# Designing an antibody Fv against a multi-ubiquitin domain-containing protein

Target sequence, from a Pseudomonadota multi-ubiquitin domain-containing protein: MSANENAPGQQKAKHIFINGRPTAYDGDTITYTELVALANPGGTTDGVLFSVKYTGPNMSDGSLAEGGSIKLVNGMKFDVSRTNRS

Starting Fv: VH: QVQLVQSGAEVKKPGSSVKVSCKASGYTFTDSNYEWVRQAPGQGLEWMGIIDPSFGTTDYNQRFKGRVTITADESTSTAYMELSSLRSEDTAVYYCARRNPFEGGTLDLWGQGTLVTVSS VL: DIVMTQTPLSLSVTPGQPASISCRSSQSFDDEYDSLYLHWYLQKPGQSPQLLIYEVSNRASGVPDRFSGSGSGTDFTLKISRVEAEDVGVYYCMQALEFPFTFGQGTKLEIK

A model of the two together, with the target as the first chain:
């Protein structure tokens, strides 16, 4: 069958790690909200602030603020943790 | 010292369960993920699953079809692996290992192994 | 599942001679960054496995420079430039690109 409507193979999945878990993400950009959901599947996020830090090949370590997004390259690693900066 | 110390060898009957412990010391337990790898006599290494103790999230090798349960107890700095419905082919040395969450499955610290023998 | 296939499965080497171990994956590591998930472990007789080479070519702490790793795509190689007695054991490649993580079958290195 033609895969026009579902042609994810044209947009190769990104191979990233979220808290040590390999993730084949279908997209070039990932949001803070998506990262938190992937790190804590089935858990509650209401009222909790998360720290999202990242590293990757040929890039400096960084962090992603709530409401932000970041362009993915293969091999990026994300550390999602609860923060107590309140 | 930084180490993982596992519980002692076990002899089990088919159909029973075994629960192996893996106690971490010398570092913060929740800074690492914990993986379980087994090795049947004279055979290679087989990955069983992983736990992130910070979130309690797990992932398992589907080869075990729900017979494996991996848990962690932060208060005792101990990870556990329980294998149910034991068969003779589950006879193996079971290892726990620490995974660096930023290195994509680098197992830089291993326990001493626990021999589980399943015999009728 | 990604299948990792090692050759040879057994290797007998005269001390001082080189050794080469091949690891082939059933799925291509097409992007150079995918190689970040190919690692090598050594299990010496009677011991737990230990990390030897990480991310294709980086030696773990304390690993002598006679060990080197290379490769891309589906084909990866571990080389020992001059085998010594303490190098005996079983060598495993491992992929950590996707669950389930998988090891090669192992290559047993012995001294002739």
């Amino acid at each position: 069958m033609s895969a026009n409507e579902n042609a994810p193979g044209q947009q190769k999945a990104k191979h990233i790690f979220i808290n040590g878990r390999p993730t084949a993400y279908d997209g070039d950009t990932i949001t803070y909200t998506e990262l938190v959901a992937l790190a804590n599947p089935g858990g509650t996020t209401d009222g909790v602030l998360f720290s999202v830090k990242y590293t990757g090949p040929n890039m400096s370590d960084g962090s992603l603020a709530e409401g932000g997004s970041i362009k993915l390259v293969n091999g990026m690693k994300f550390d999602v943790s609860r923060t107590n900066r309140s | 010292q930084v180490q993982l110390v596992q519980s002692g060898a076990e002899v089990k009957k088919p159909g029973s369960s075994v629960k192996v412990s893996c106690k971490a010391s010398g570092y913060t337990f929740t800074d690492s993920n914990y993986e379980w790898v087994r090795q049947a006599p004279g055979q290679g290494l087989e990955w069983m699953g992983i736990i992130d103790p910070s979130f309690g999230t797990t992932d398992y090798n589907q080869r075990f079809k729900g017979r494996v349960t991996i848990t962690a107890d932060e208060s005792t700095s101990t990870a556990y692996m329980e294998l149910s419905s034991l068969r003779s082919e589950d006879t193996a040395v079971y290892y726990c290992a620490r995974r660096n969450p930023f290195e994509g499955g680098t197992l830089d610290l291993w326990g001493q192994g626990t021999l589980v023998t399943v015999s009728s | 599942d990604i299948v990792m296939t090692q050759t040879p499965l057994s290797l007998s080497v005269t001390p001082g001679q080189p050794a080469s171990i091949s690891c082939r994956s059933s799925q291509s590591f097409d992007d150079e960054y995918d190689s970040l998930y190919l690692h090598w472990y050594l299990q010496k007789p009677g011991q737990s496995p230990q990390l030897l080479i990480y991310e294709v070519s980086n030696r773990a702490s304390g690993v002598p420079d006679r060990f080197s790793g290379s490769g891309s795509g589906t084909d990866f190689t571990l080389k020992i430039s001059r085998v010594e007695a303490e190098d005996v054991g079983v060598y495993y490649c491992m992929q950590a690109l996707e669950f389930p993580f998988t090891f090669g079958q192992g290559t047993k290195l012995e001294i002739k």

The site centres on target strands carrying H15, F17, R21, P22, K77 and D79, with adjoining loops. The starting Fv lays aromatic side chains across this surface and forms salt bridges to R21 and K77.

Binder residues are marked HC (heavy chain) or LC (light chain), and unmarked residues belong to the target. Numbering is sequential along each chain. Every structure and binding effect described here is predicted by computation rather than measured. Each variant is compared with the parent sequence, the best design up to that point.

## Variant 1

Q: What does HC D52->L + HC T57->Y do in CDR-H2?

A: This variant is expected to be a much weaker binder. In the parent sequence, HC D52 grazes N19 and HC T57 rests against P41. Larger, more hydrophobic side chains may fit poorly beside these target loops, but the variant has no reliable pose to confirm that.

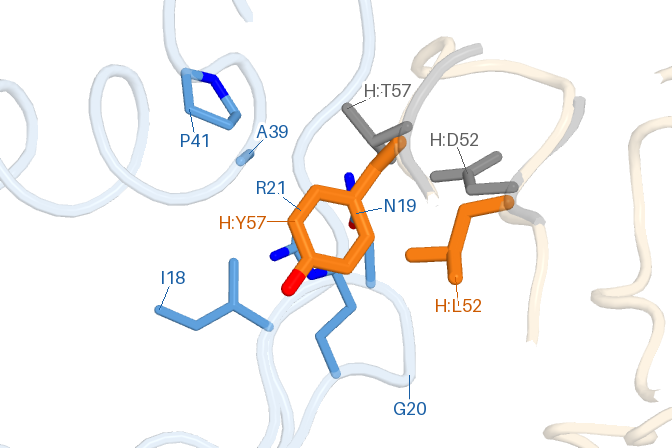
HC D52->L + HC T57->Y overlaid on the parent pose near N19, R21 and P41, with old side chains gray, new ones orange and target residues blue. Only one of the repeated predictions is pictured each time, with dashes for its possible hydrogen bonds; a bond that most other predictions lack is treated as absent in the text.

## Variant 2

Q: How does HC D52->N + LC F101->I fare?

A: A much weaker binder is expected, and its placement is uncertain. One mutation removes a charge beside N19, while the other replaces the CDR-L3 ring lying on P22 with a branched side chain. Their effects cannot be separated here.

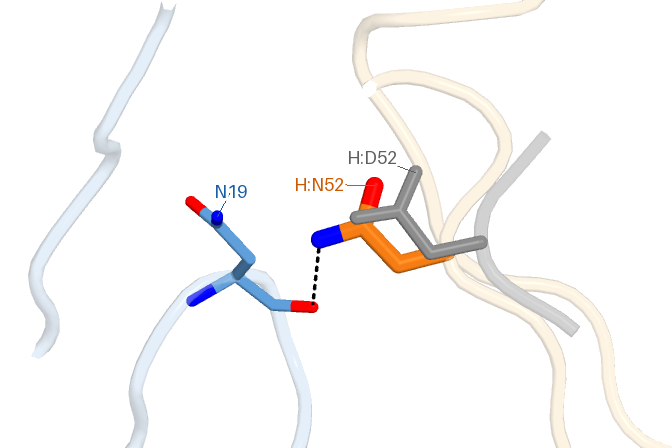
HC D52->N beside target N19.

## Variant 3

Q: What comes of LC E32->D + LC A96->V, in CDR-L1 and CDR-L3?

A: The result is expected to be a stronger binder and becomes the parent sequence. LC A96 only brushes F17 and P22, whereas valine packs against F17, plausibly filling a hydrophobic gap. LC E32 has no lasting contact, while aspartate lightly meets K12 and N74. Either mutation could supply the gain, which comes despite a lost hydrogen bond between LC D31 and N74.

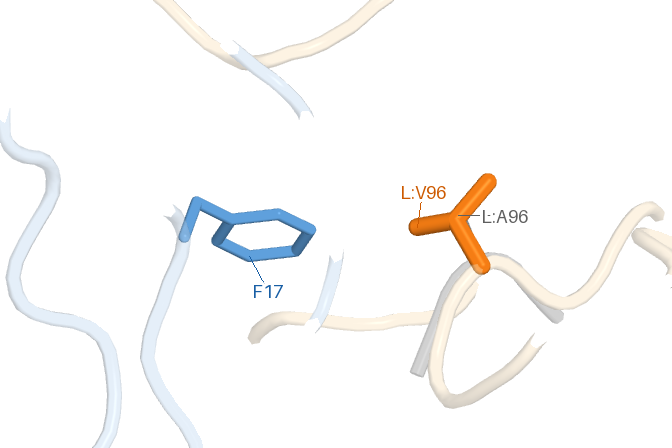
LC A96->V beside target F17.

## Variant 4

Q: What happens with LC Y37->V + LC V96->L?

A: The pair is expected to make a much weaker binder, with no dependable pose. In the parent sequence, both residues pack against F17, and LC Y37 in CDR-L1 also lies on H15 and hydrogen-bonds to the backbones of H15 and G75. Valine's side chain cannot make those bonds, and leucine may crowd F17.

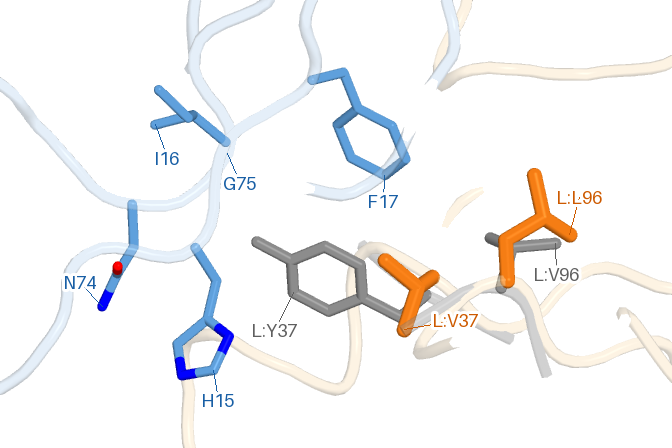
LC Y37->V + LC V96->L near target H15, F17 and G75.

## Variant 5

Q: What about three tyrosines, HC F55->Y + LC V96->Y + LC F101->Y?

A: This Fv is expected to be a far weaker binder and cannot be placed reliably. HC F55 normally nestles among N40, F50, V80 and R82, with LC V96 on F17 and LC F101 on P22. Burying new hydroxyls, or fitting a ring where valine sits, may be costly.

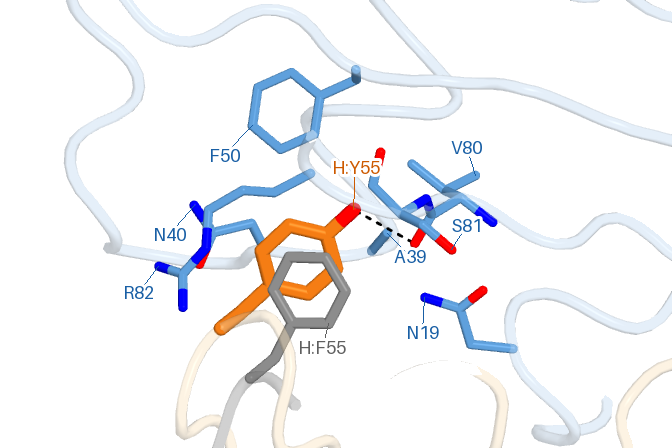
HC F55->Y among target N40, F50, V80 and R82.

## Variant 6

Q: How does HC S54->D + LC Y37->L compare?

A: It is expected to be a weaker binder. In CDR-H2, HC D54 keeps serine's backbone hydrogen bond to R82 and adds a salt bridge to R85. LC L37 still reaches F17 but gives up the H15 packing and both backbone hydrogen bonds. Those losses seem to outweigh the new charge pair.

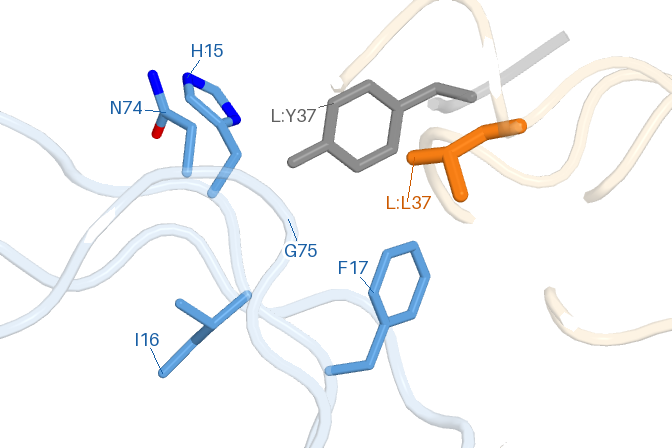
LC Y37->L near target H15, F17 and G75.

## Variant 7

Q: What is the effect of HC N33->S + LC D32->E?

A: Predicted binding is about the same, and the parent sequence stays. Serine in CDR-H1 preserves asparagine's hydrogen bond to the N19 backbone, while LC E32 loses the faint contacts with K12 and N74. Elsewhere, packing grows at N19 and S81, LC Y37 releases H15, HC F55 leaves R82, and HC D31 nears the like-charged D79. These shifts may cancel out.

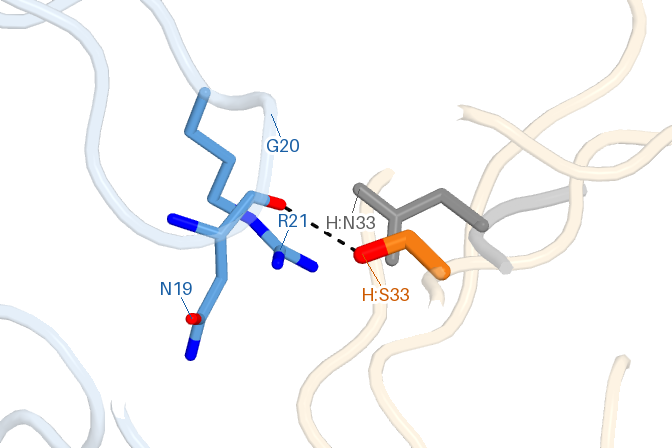
HC N33->S beside target N19, G20 and R21.

## Variant 8

Q: Where does HC F102->E + LC F101->L lead?

A: An about equally strong binder is expected, and neither mutation is kept. HC F102 in CDR-H3 covers K53, Y54, T55 and D79, whereas glutamate finds no stable partner. LC L101 only skims P22. The pose shifts, and the contacts do not explain why losing so much packing costs so little.

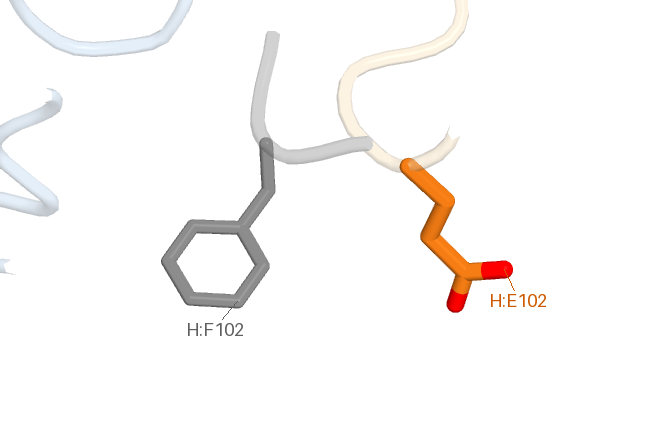
HC F102->E, with the parent binder overlaid on the new pose.

## Variant 9

Q: How does CDR-H2 take HC D52->Q + HC F55->H?

A: The variant is expected to be a much weaker binder, with no trustworthy pose. Glutamine lengthens and neutralizes the side chain next to N19. Histidine puts a smaller, polar ring where phenylalanine meets F50 and V80, which may suit that hydrophobic patch poorly.

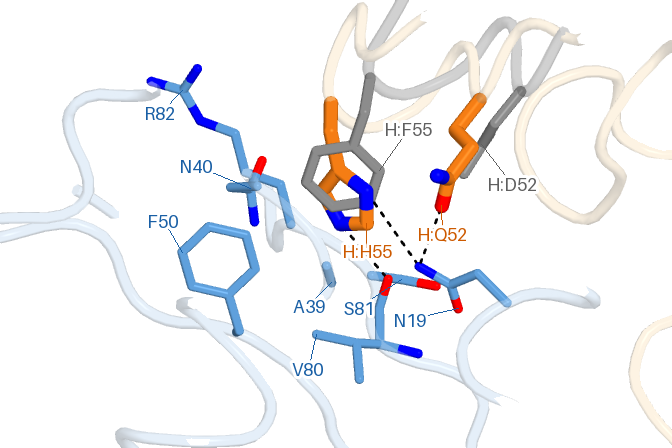
HC D52->Q + HC F55->H near target N19, F50 and V80.

## Variant 10

Q: What follows from the charge changes HC N33->D + LC E98->R?

A: Together they are expected to give a far weaker binder, whose position is unresolved. HC N33 hydrogen-bonds to the N19 backbone, and aspartate, unlike asparagine or serine, has no side-chain donor, which may matter there. The charge reversal at LC E98, on the fringe of P22, could also be responsible.

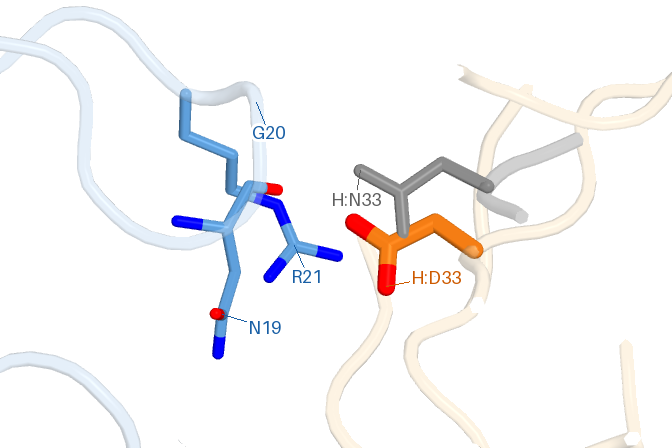
HC N33->D beside target N19, G20 and R21.

## Variant 11

Q: What does HC S54->E + LC E55->W bring?

A: The expectation is a much weaker binder, without a settled pose. Tryptophan in CDR-L2 is bulky and cannot replace the salt bridge from LC E55 to K77. HC S54 bonds to R82 through its backbone, which glutamate could in principle preserve, though its length and charge may interfere.

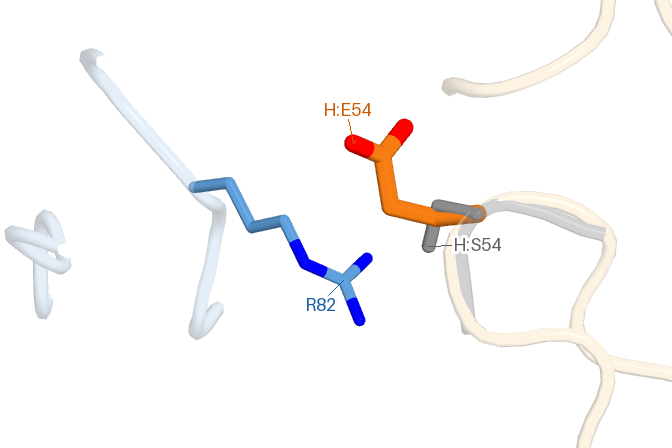
HC S54->E overlaid on the parent pose beside target R82.

## Variant 12

Q: How does HC T58->Y + HC F102->A + LC F99->W turn out?

A: It is expected to be a much weaker binder, and no reliable complex emerges. Alanine removes the ring spanning K53, Y54, T55 and D79. HC T58 grazes R21 and LC F99 lies on R21 and P22, so enlarging both may crowd that strand. Since variant 8 tolerates losing HC F102, the missing ring need not be the cause.

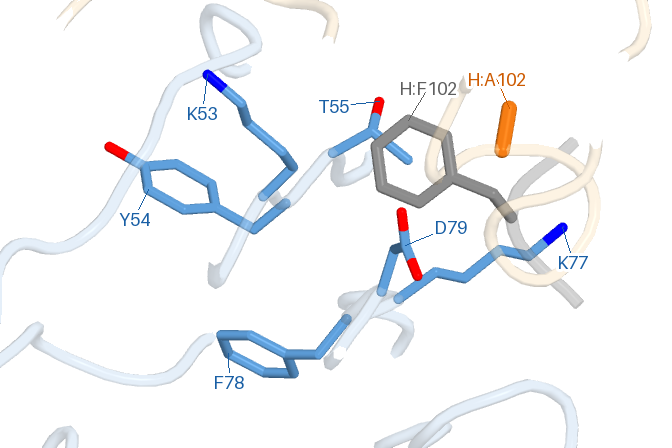
HC F102->A near target K53, Y54, T55 and D79.

## Variant 13

Q: What if CDR-L3 carries LC F99->L + LC F101->L?

A: This binder is expected to be about as strong as the parent sequence, which is retained. Both leucines pack on P22, suggesting that aromatic rings are not essential there. LC L99 loses R21, but HC I50 and HC T57 take up packing against it, and HC T57 gains a hydrogen bond to the A39 backbone.

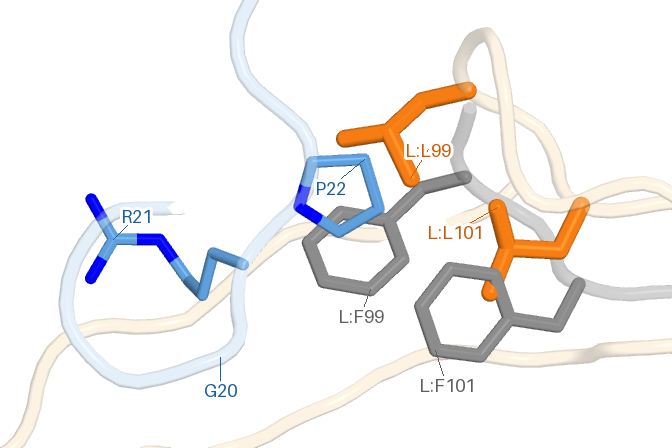
LC F99->L + LC F101->L beside target G20, R21 and P22.

## Variant 14

Q: What results from HC T57->I + LC D32->W?

A: A far weaker binder is expected, with no clear placement. HC T57 sits against P41, and LC D32 lightly touches K12 and N74. Both mutations exchange polar groups for hydrophobic ones beside target loops, but these modest contacts do not explain so large a drop.

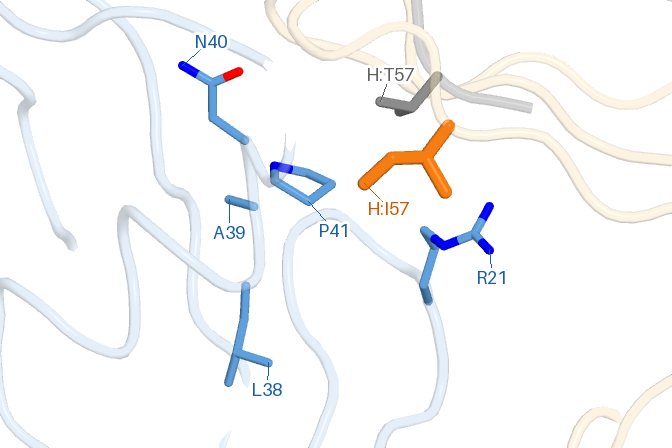
HC T57->I near target R21, A39 and P41.

## Variant 15

Q: And HC G105->P + LC F99->I?

A: This combination is expected to be a much weaker binder and lacks a dependable pose. HC G105 just reaches K77, and proline there could distort CDR-H3. Isoleucine branches closer to the backbone than phenylalanine or leucine, so it may also sit less well on P22.

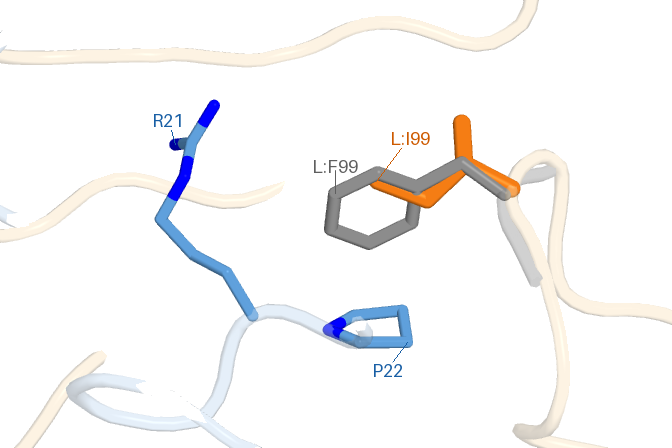
LC F99->I overlaid on the parent pose beside target R21 and P22.

## Variant 16

Q: What happens with HC D52->N + HC R99->T + LC S35->P?

A: The variant is expected to be a stronger binder, and all three mutations enter the parent sequence. HC N52 grazes N19 as aspartate does, HC T99 drops arginine's slight contact with G20, and neither LC S35 nor LC P35 steadily touches the target.

New packing appears elsewhere in CDR-H3: HC P101 on D79, HC F102 on F78 and HC E103 on K77. This suggests an indirect benefit through loop shape, though no single mutation can be credited. HC D52->N also occurs in variant 2, so the accompanying mutations evidently matter.

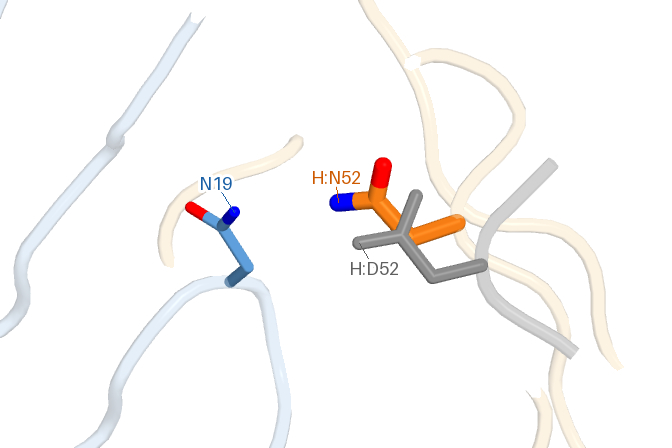
HC D52->N next to target N19.

## Variant 17

Q: How does HC E103->S + LC D31->E fare?

A: A stronger binder is expected, and both mutations carry forward. HC E103 packs against K77 and forms a salt bridge with it, whereas serine hardly reaches it. LC D31 has no lasting contact, while the longer glutamate brushes K12. The contacts do not readily explain the gain, though K77 has another acidic partner in LC E55.

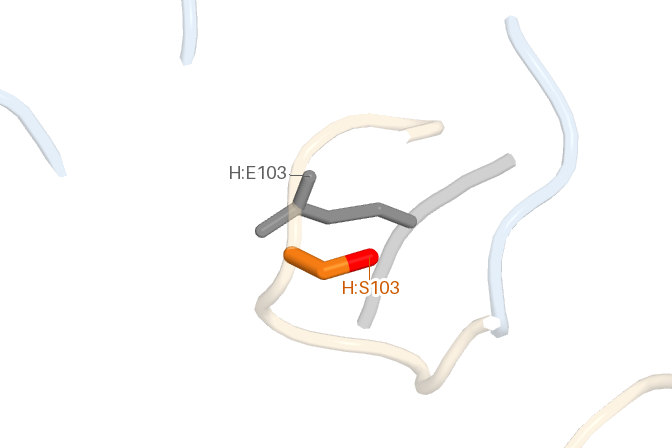
HC E103->S, with the parent binder overlaid on the new pose.

## Variant 18

Q: What does LC V96->M + LC E98->R do in CDR-L3?

A: It is expected to make a much weaker binder. Methionine only skims F17, where valine packs, and arginine touches P22 as lightly as glutamate does. LC Y37 gains packing on K77 but loses its packing and hydrogen bond at H15, and HC F102 leaves F78. Either the longer side chain or the charge reversal may unsettle the interface.

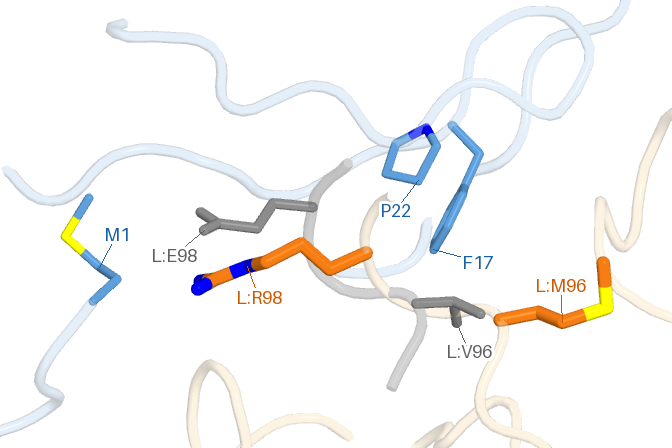
LC V96->M + LC E98->R with target M1, F17 and P22.

## What this target wants from a binder

Variant 17 is the best design and is expected to be a much stronger binder than the starting Fv. It carries HC D52->N + HC R99->T + HC E103->S + LC D31->E + LC E32->D + LC S35->P + LC A96->V.

Final sequence: VH: QVQLVQSGAEVKKPGSSVKVSCKASGYTFTDSNYEWVRQAPGQGLEWMGIINPSFGTTDYNQRFKGRVTITADESTSTAYMELSSLRSEDTAVYYCARTNPFSGGTLDLWGQGTLVTVSS VL: DIVMTQTPLSLSVTPGQPASISCRSSQSFDEDYDPLYLHWYLQKPGQSPQLLIYEVSNRASGVPDRFSGSGSGTDFTLKISRVEAEDVGVYYCMQVLEFPFTFGQGTKLEIK

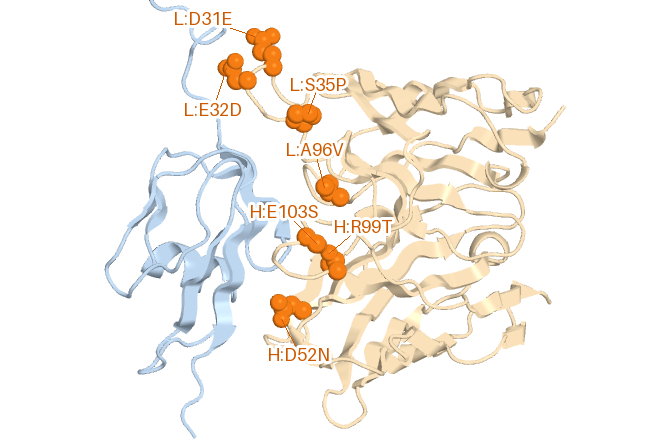
The final complex, with the target pale blue, the binder pale orange and side chains that differ from the start as orange spheres.

The predictions favor tyrosine at LC 37, whose ring packs on H15 and F17 while it hydrogen-bonds to the target backbone, and compact valine at LC 96 against F17. They also favor phenylalanine at HC 55 against F50 and V80, and phenylalanine or leucine at LC 99 and LC 101 over P22. HC F102 spans K53 to T55 and K77 to D79, although one shifted pose does without it.

Around this core, the favored design has a small hydrogen-bonding side chain at HC 33 for N19 and pairs acids with target bases: HC D59 with R21, LC E55 with K77 and LC D32 with K12.

The predictions discourage larger residues at LC 96, aliphatic ones at LC 37, more polar rings at HC 55, hydrophobic bulk at HC 57, isoleucine over P22, arginine at LC 98 and tryptophan in place of the paired light-chain acids. Because every variant combines mutations, each of these preferences remains an inference.